User: The target is ribosome-binding factor A from Thermodesulfatator.

Target sequence: MKGHRDRRMADFIQEEISQIIREEISDPAFKEMITISRVEVSPDLKHARVYYQVHGGEEAEALVAQGFKRASSYIRRLIAKRLYTKFVPEIDFIPDKRTEEEARLEELFARIRHE

Starting antibody Fv, each chain numbered sequentially: VH: EVQLQQSGPELVKPGASVKMSCKASGYDFADHDMHWVKQKPGQGLEWIGYIHVFFDEIKYNEKFKGKATLTSDKSSSTAYMELSSLTSEDSAVYYCARLRRSDYWGQGTLVTVSA VL: DIVMTQSPATLSVTPGDRVSLSCRASQSIRDYLHWYRQKSHESPRLLIKYANTLVSGIPSRFSGSGSGSDFTLSINSVEPEDVGVYYCQNKLSSPLTFGSGTKLEIK

Backbone model:
Amino acid sequence: MKGHRDRRMADFIQEEISQIIREEISDPAFKEMITISRVEVSPDLKHARVYYQVHGGEEAEALVAQGFKRASSYIRRLIAKRLYTKFVPEIDFIPDKRTEEEARLEELFARIRHE
Amino acid sequence: EVQLQQSGPELVKPGASVKMSCKASGYDFADHDMHWVKQKPGQGLEWIGYIHVFFDEIKYNEKFKGKATLTSDKSSSTAYMELSSLTSEDSAVYYCARLRRSDYWGQGTLVTVSA
Amino acid sequence: DIVMTQSPATLSVTPGDRVSLSCRASQSIRDYLHWYRQKSHESPRLLIKYANTLVSGIPSRFSGSGSGSDFTLSINSVEPEDVGVYYCQNKLSSPLTFGSGTKLEIK
Repeated sequence: MKGHRDRRMADFIQEEISQIIREEISDPAFKEMITISRVEVSPDLKHARVYYQVHGGEEAEALVAQGFKRASSYIRRLIAKRLYTKFVPEIDFIPDKRTEEEARLEELFARIRHE
Repeated sequence: EVQLQQSGPELVKPGASVKMSCKASGYDFADHDMHWVKQKPGQGLEWIGYIHVFFDEIKYNEKFKGKATLTSDKSSSTAYMELSSLTSEDSAVYYCARLRRSDYWGQGTLVTVSA
Repeated sequence: DIVMTQSPATLSVTPGDRVSLSCRASQSIRDYLHWYRQKSHESPRLLIKYANTLVSGIPSRFSGSGSGSDFTLSINSVEPEDVGVYYCQNKLSSPLTFGSGTKLEIK
């Protein structure tokens, strides 16, 4: 269902962070194969959890995690400018270790529980 | 509109140094990389390095370490490159460029090292 | 360093021809390959980013293909204004090397 502000913000953040890490950051950590798998935005729009998958094993995962720590303030700054809102969510980057199918099932059950 | 305006041509003696400038307008200078590219007359493009203004991060092509020094000044939205210990091999046009999403290039600075 | 090899060095064509320019990387750069054109006495201009994404404002006669280490820039109907030197660039890892260029000229 589209129409909720938190869902629209999550979709925007997901797409925008995918582009930022590919095109706007030179840190070699972001040359690893990375997928932004989902974004969860709180109902009050003050917090965002950005889930990511790294395709390259434990060493690559460690590099990317450190990359997000170094880049978090930059990413938040760019998101703030592109959202045109008075409030910019705090952004946490969380490794998503679930398989693609497990993620789909968990999101479906979570959606059922909240409805 | 994004513009990169480079300083004028330089005629210099072997062994001297030259410092050229690249003034940016039409975007937030503090958010982006500035790249430098060398082109000898009638020859191809050679990547020198970049400075990322937000991260204060500088990367050089190893070939240009010790030859080129990249700096920036946020208050004037200006990037600088200094070339040291000039030889005839340094005679070239030098471009500054912002190479994110849409490329923007300066008009080039001609450096001529008189033999 | 990743070496970018372009071929041919010079390509002489007639307006309306379909042309293909080759770029080969010495190791995989996935789709991190940009194409530029430089007209005489001008700065370079980005045409294609990430192997196959046409930059806004660039005519649709330009297209890019390939991934890994072998890449092609195609112009499906060359116009006189397309004269210039075409460069590919590695965008995956530093140094962000350019190829040696392909000069496109009209017969």

Reply: All structures and binding outcomes here come from computed models of the complex, not from measurements.

User: Writing H: and L: for the binder's heavy and light chains, and leaving target residues unprefixed, how well does it bind after H:Arg101→Tyr?

Reply: Probably less well than before. In CDR-H3, the arginine forms salt bridges with Glu16 and Glu24 and a hydrogen bond with Gln19. Tyrosine packs against Gln19, Glu23 and Arg82 and makes new hydrogen bonds, but these apparently cannot replace the charge pairing. The starting design stays.

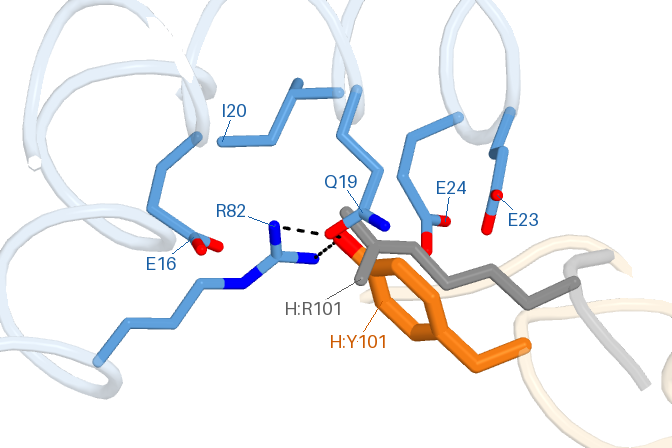
H:Arg101→Tyr near Glu16, Glu24 and Arg82, with the old side chain gray, the new one orange and target residues blue. Only one of the repeated predictions is pictured each time, with dashes for its possible hydrogen bonds; the discussion ignores those that don't recur across predictions.

User: What's the verdict on H:Phe55→Tyr/L:Tyr50→Trp?

Reply: Unfavourable, with much weaker binding predicted. H:Phe55 in CDR-H2 rests against Ala71 and Tyr74, while L:Tyr50 in CDR-L2 lies against Arg22 and Glu23. Both replacements are larger, but the design has no reliable modelled position on the target, so neither can be singled out.

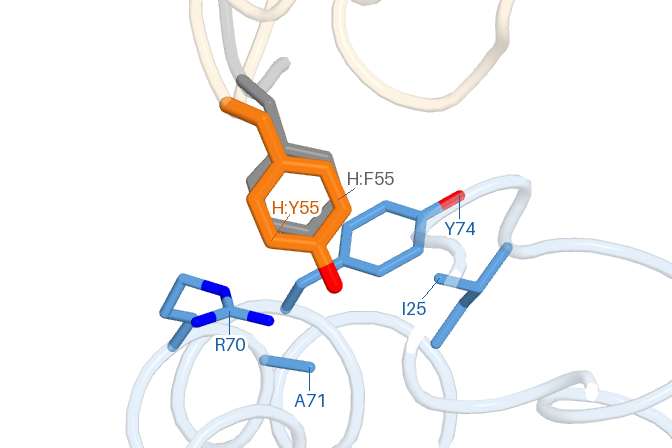
H:Phe55→Tyr beside Ala71 and Tyr74.

User: Would H:Arg100→Ile be a gain or a loss?

Reply: A predicted gain, making this the best design so far. This CDR-H3 arginine lies against Glu23 and Glu24 without forming a salt bridge, and isoleucine keeps only the Glu24 contact. A long, charged side chain may cost more to accommodate here than it returns.

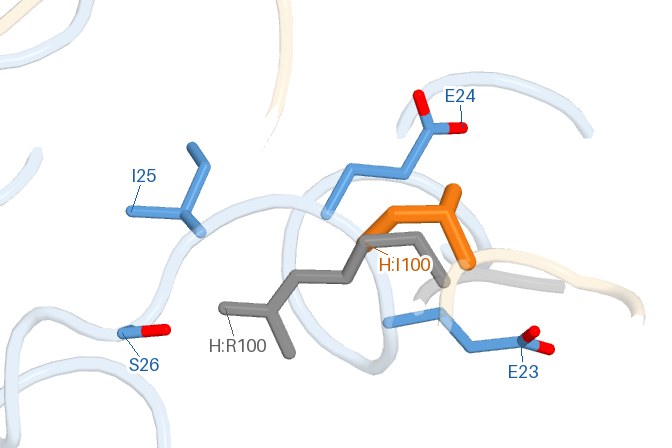
H:Arg100→Ile near Glu23 and Glu24.

User: If we introduced H:Arg101→Trp, should we expect improvement?

Reply: No, expect a steep decline. The design no longer settles into a dependable binding arrangement. Like tyrosine, tryptophan offers a bulky ring with no positive charge for Glu16 and Glu24.

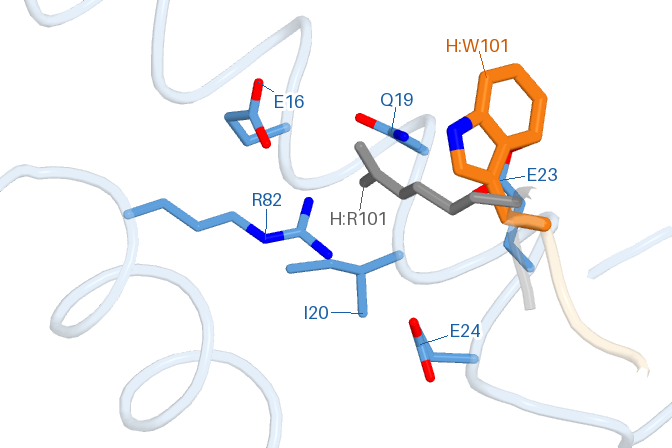
H:Arg101→Trp near Glu16, Gln19 and Glu24.

User: Is H:Phe55→Trp/L:Arg30→Gln good or bad news?

Reply: Bad news: predicted binding suffers badly. Tryptophan keeps the contacts with Ala71 and Tyr74 and reaches Arg70. In CDR-L1, glutamine only grazes Lys31, losing the arginine's hydrogen bond to that residue's backbone and its packing against Met33. Those losses are a plausible cause, though the larger ring could also contribute.

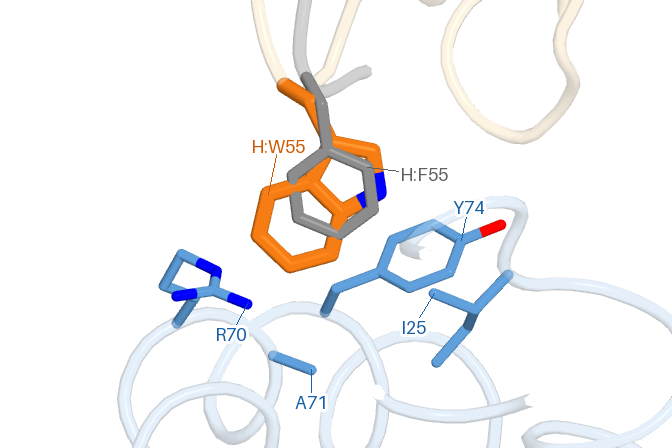
H:Phe55→Trp beside Arg70, Ala71 and Tyr74.

User: Suppose L:Asp31→Asn were introduced. What would happen?

Reply: Binding would probably weaken sharply. This CDR-L1 aspartate forms a salt bridge with Arg22, whereas asparagine holds no lasting contact with the target. The two are similar in size and shape, which points to the negative charge as what matters.

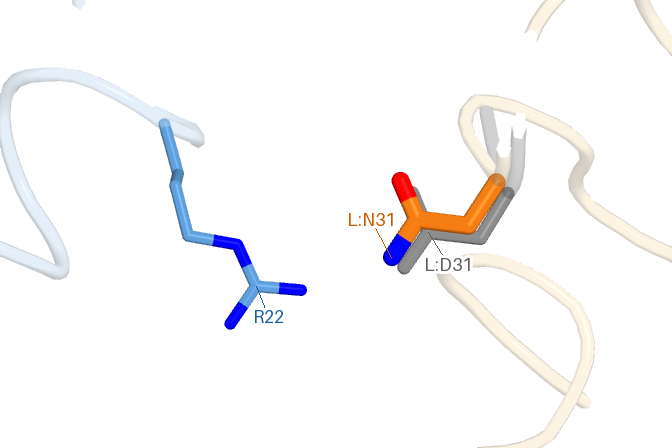
L:Asp31→Asn near Arg22.

User: How well does it bind after H:Phe54→His/L:Tyr50→Ile?

Reply: Probably far less well. H:Phe54 in CDR-H2 packs against Tyr74 and Arg77, a surface that may suit the smaller, more polar histidine poorly. Isoleucine also removes L:Tyr50's hydrogen bond to the Arg22 backbone. The modelled complex is too uncertain to show which matters more.

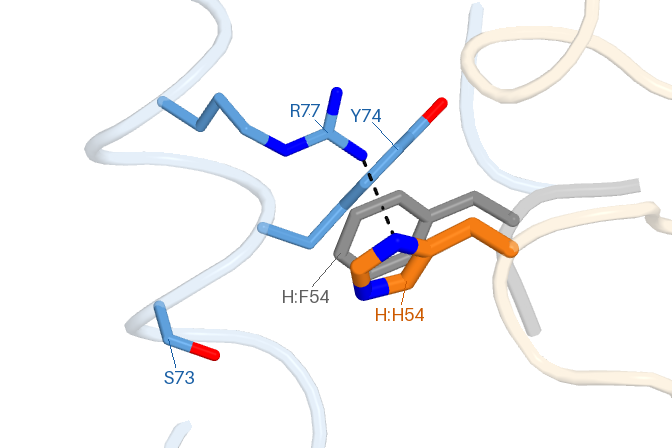
H:Phe54→His beside Tyr74 and Arg77.

User: What's the verdict on L:Leu92→Asp?

Reply: Unfavourable, with weaker binding expected. The CDR-L3 leucine packs against Lys31. Aspartate makes a backbone hydrogen bond with that lysine but no salt bridge, so it seems to give up nonpolar contact without gaining a charge partner.

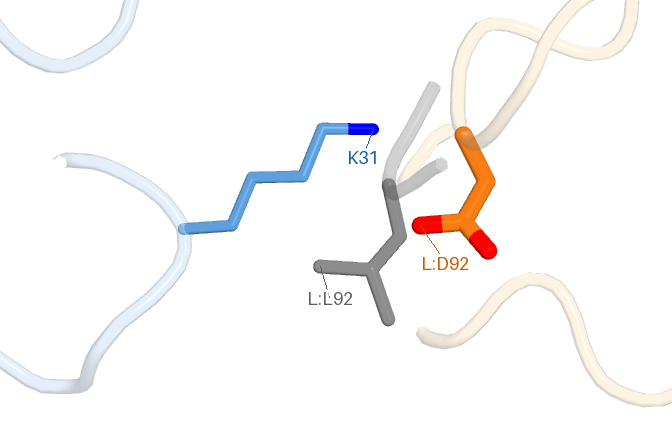
L:Leu92→Asp next to Lys31.

User: Would L:Tyr50→Ala be a gain or a loss?

Reply: Neither, by prediction, so the best design so far keeps its tyrosine. Alanine loses the hydrogen bond and packing at Arg22 and Glu23, merely brushing Arg22. Elsewhere, H:Glu57 gains a salt bridge with Arg70 and H:Tyr50 a hydrogen bond with Ser26, while H:Asp33 and H:Arg101 lose hydrogen bonds to Ser26 and Gln19. These shifts may balance out, and the ring appears dispensable.

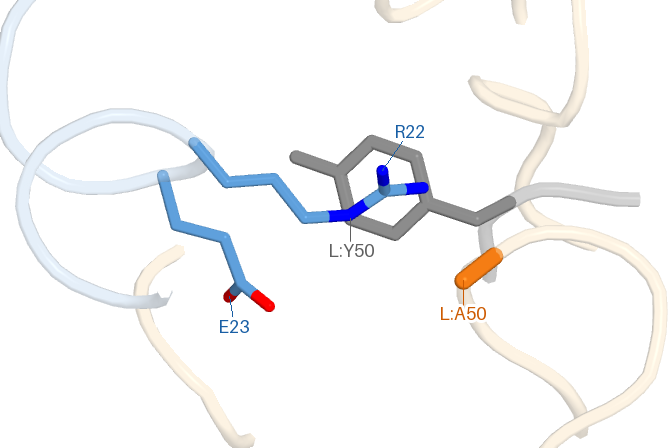
L:Tyr50→Ala near Arg22 and Glu23.

User: With H:Asp28→Lys, should we expect improvement?

Reply: No, expect a large decline, with no trustworthy placement on the target. This CDR-H1 aspartate forms salt bridges with Arg77 and Lys81. Lysine cannot make them and would likely be repelled by both residues.

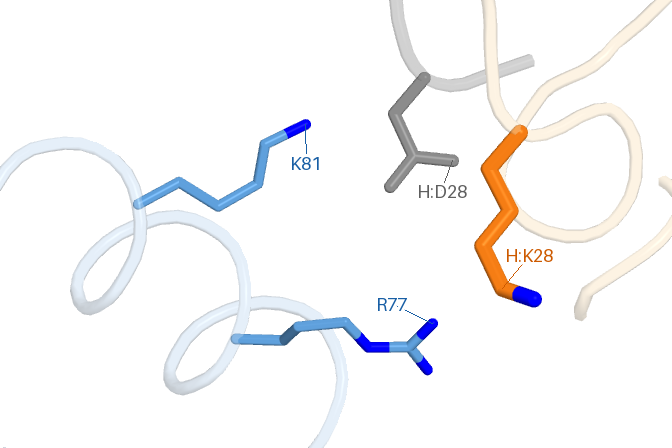
H:Asp28→Lys near Arg77 and Lys81.

User: Is H:His52→Ile good or bad news?

Reply: Bad news: predicted binding falls sharply. The CDR-H2 histidine packs against Tyr74, and a branched side chain may fit there less well than a flat ring. That is an inference, since the new design yields no dependable complex.

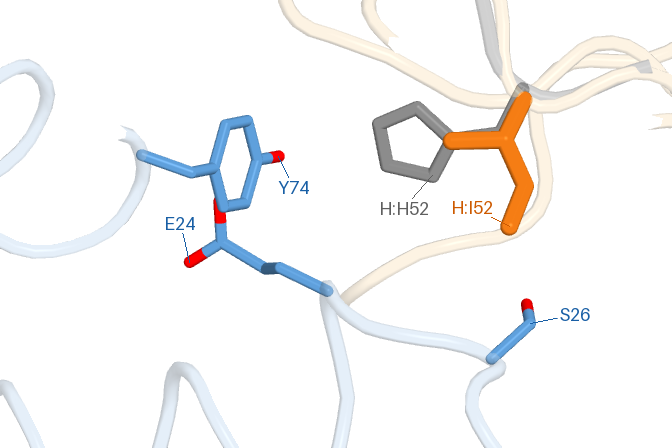
H:His52→Ile laid onto the earlier design's pose, near Glu24, Ser26 and Tyr74.

User: Suppose we introduced H:His52→Phe/L:Ser94→Asp. What would happen?

Reply: Binding would likely improve, and both substitutions carry forward. Phenylalanine keeps a flat ring against Tyr74 while being less polar, and H:Asp31 gains packing against Arg77. Position L:94 in CDR-L3 has no persistent target contact before or after. The ring is the more obvious explanation, but neither substitution is tested alone.

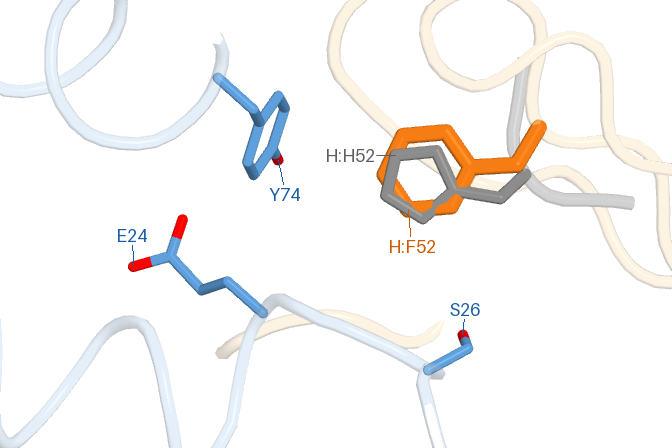
H:His52→Phe near Glu24, Ser26 and Tyr74.

User: How well does it bind after H:Asp33→Ala/H:Glu57→Thr?

Reply: Probably better than before, giving a new best design so far. In CDR-H1, alanine gives up the aspartate's hydrogen bond and only skims Ser26. Position H:57 in CDR-H2 makes no regular contact either way, and H:Asp31 loses its packing against Arg77. The contacts don't explain the gain, though shedding two negative charges might help near the target's acidic patch.

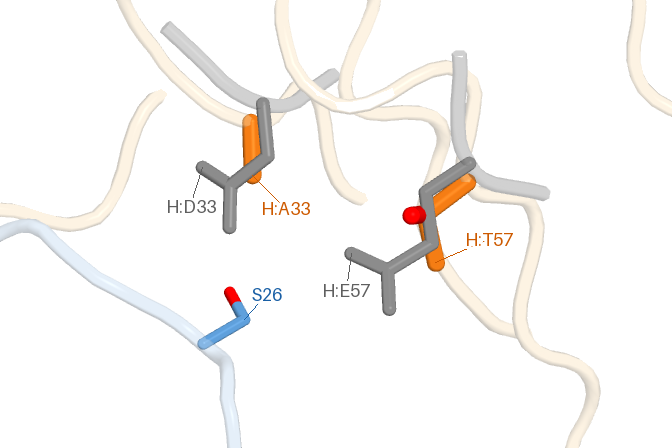
H:Asp33→Ala/H:Glu57→Thr, shown with Ser26.

User: What's the verdict on H:Ile100→Gly?

Reply: Favourable: predicted binding improves, and glycine is kept. The packing against Glu24 goes, leaving a faint contact with Glu23. However, neighbouring H:Arg101 gains a salt bridge with Glu23, and H:Asp31 packs against Arg77 again. Extra room or flexibility may let the loop place its arginine better.

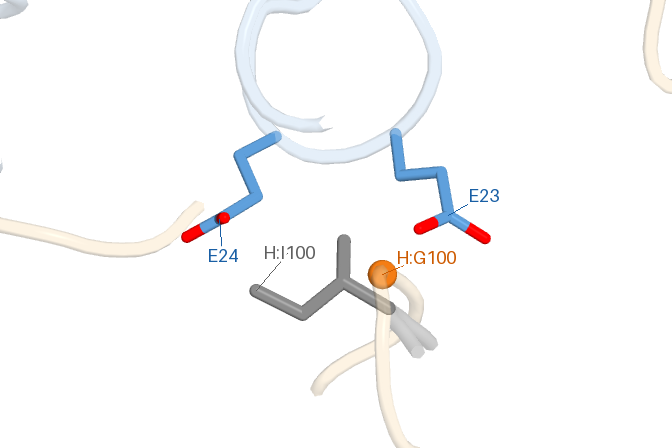
H:Ile100→Gly near Glu23 and Glu24.

User: Would H:Gly100→Arg be a gain or a loss?

Reply: A large predicted loss. Arginine packs against Glu23 and Glu24 and hydrogen-bonds to their backbones. Yet H:Arg101 loses its Glu23 salt bridge, H:Phe55 its packing against Ile25, and L:Lys91 its backbone hydrogen bond to Lys31. Bulk here seems to buy local contacts at the expense of the wider fit.

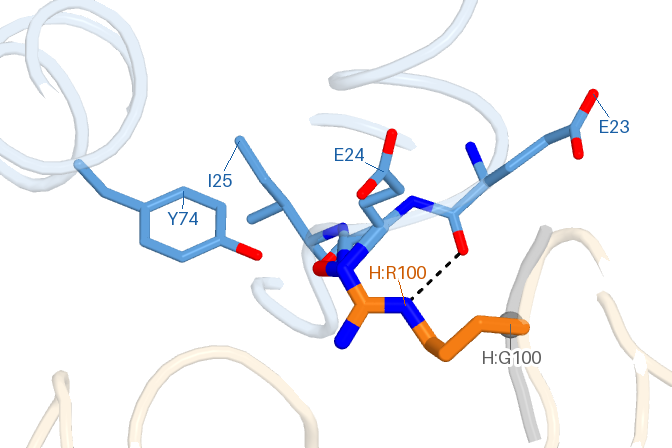
H:Gly100→Arg near Glu23, Glu24 and Ile25.

User: If we introduced H:Phe52→Arg/H:Arg101→Ile, should we expect improvement?

Reply: No, expect a severe decline, with no credible bound arrangement. The pair removes both the ring against Tyr74 and the salt bridges to Glu16, Glu23 and Glu24. Either could hurt, and the result fits the earlier losses at both positions.

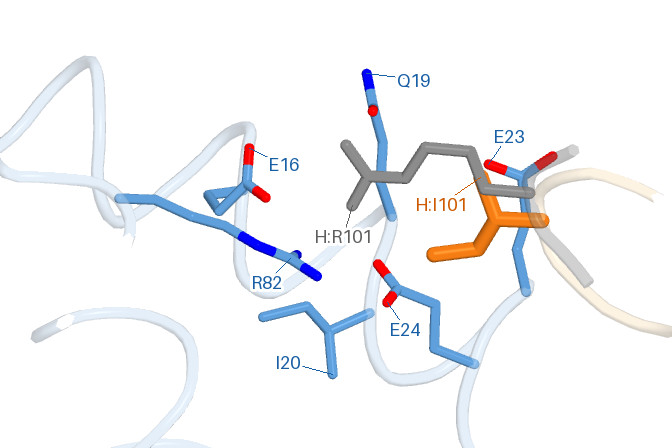
H:Arg101→Ile laid onto the earlier design's pose, near Glu16, Glu23 and Glu24.

User: Which design comes out best overall?

Reply: The one carrying H:Asp33→Ala/H:His52→Phe/H:Glu57→Thr/H:Arg100→Gly/L:Ser94→Asp. It is predicted to bind far better than the start, with a confidently modelled interface.

Its sequence is: VH: EVQLQQSGPELVKPGASVKMSCKASGYDFADHAMHWVKQKPGQGLEWIGYIFVFFDTIKYNEKFKGKATLTSDKSSSTAYMELSSLTSEDSAVYYCARLGRSDYWGQGTLVTVSA VL: DIVMTQSPATLSVTPGDRVSLSCRASQSIRDYLHWYRQKSHESPRLLIKYANTLVSGIPSRFSGSGSGSDFTLSINSVEPEDVGVYYCQNKLSDPLTFGSGTKLEIK

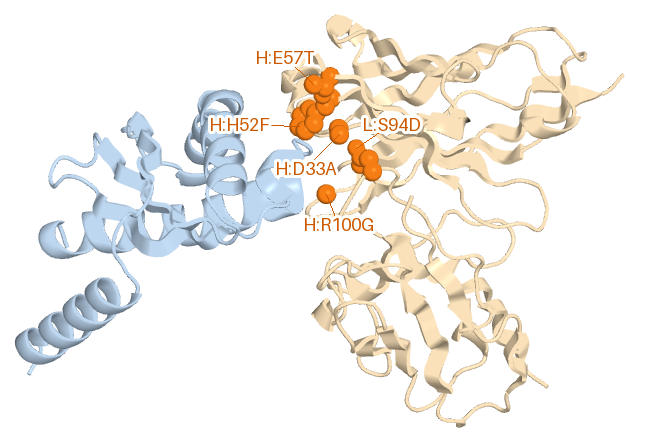
The whole final complex, with the target pale blue, the binder pale orange and side chains that differ from the start as orange spheres.

User: What does this target want from a binder?

Reply: The predictions favour matched charges in three places: arginine at H:101 for Glu16, Glu23 and Glu24, aspartate at L:31 for Arg22, and aspartate at H:28 for Arg77 and Lys81. H:Asp31 and L:Lys49 add salt bridges, though neither is varied.

Around Tyr74, they favour phenylalanines at H:52, H:54 and H:55, with the caveat that the last two change only in paired substitutions. Near Lys31, the best design keeps L:Arg30 and the backbone hydrogen bond from L:Lys91, and leucine fares better than aspartate at L:92. Glycine is preferred at H:100, while L:50 tolerates alanine.

The predictions argue against neutralising or reversing the paired charges, putting isoleucine at H:52, or adding bulk at H:100, where extra contacts come with a poorer modelled fit overall.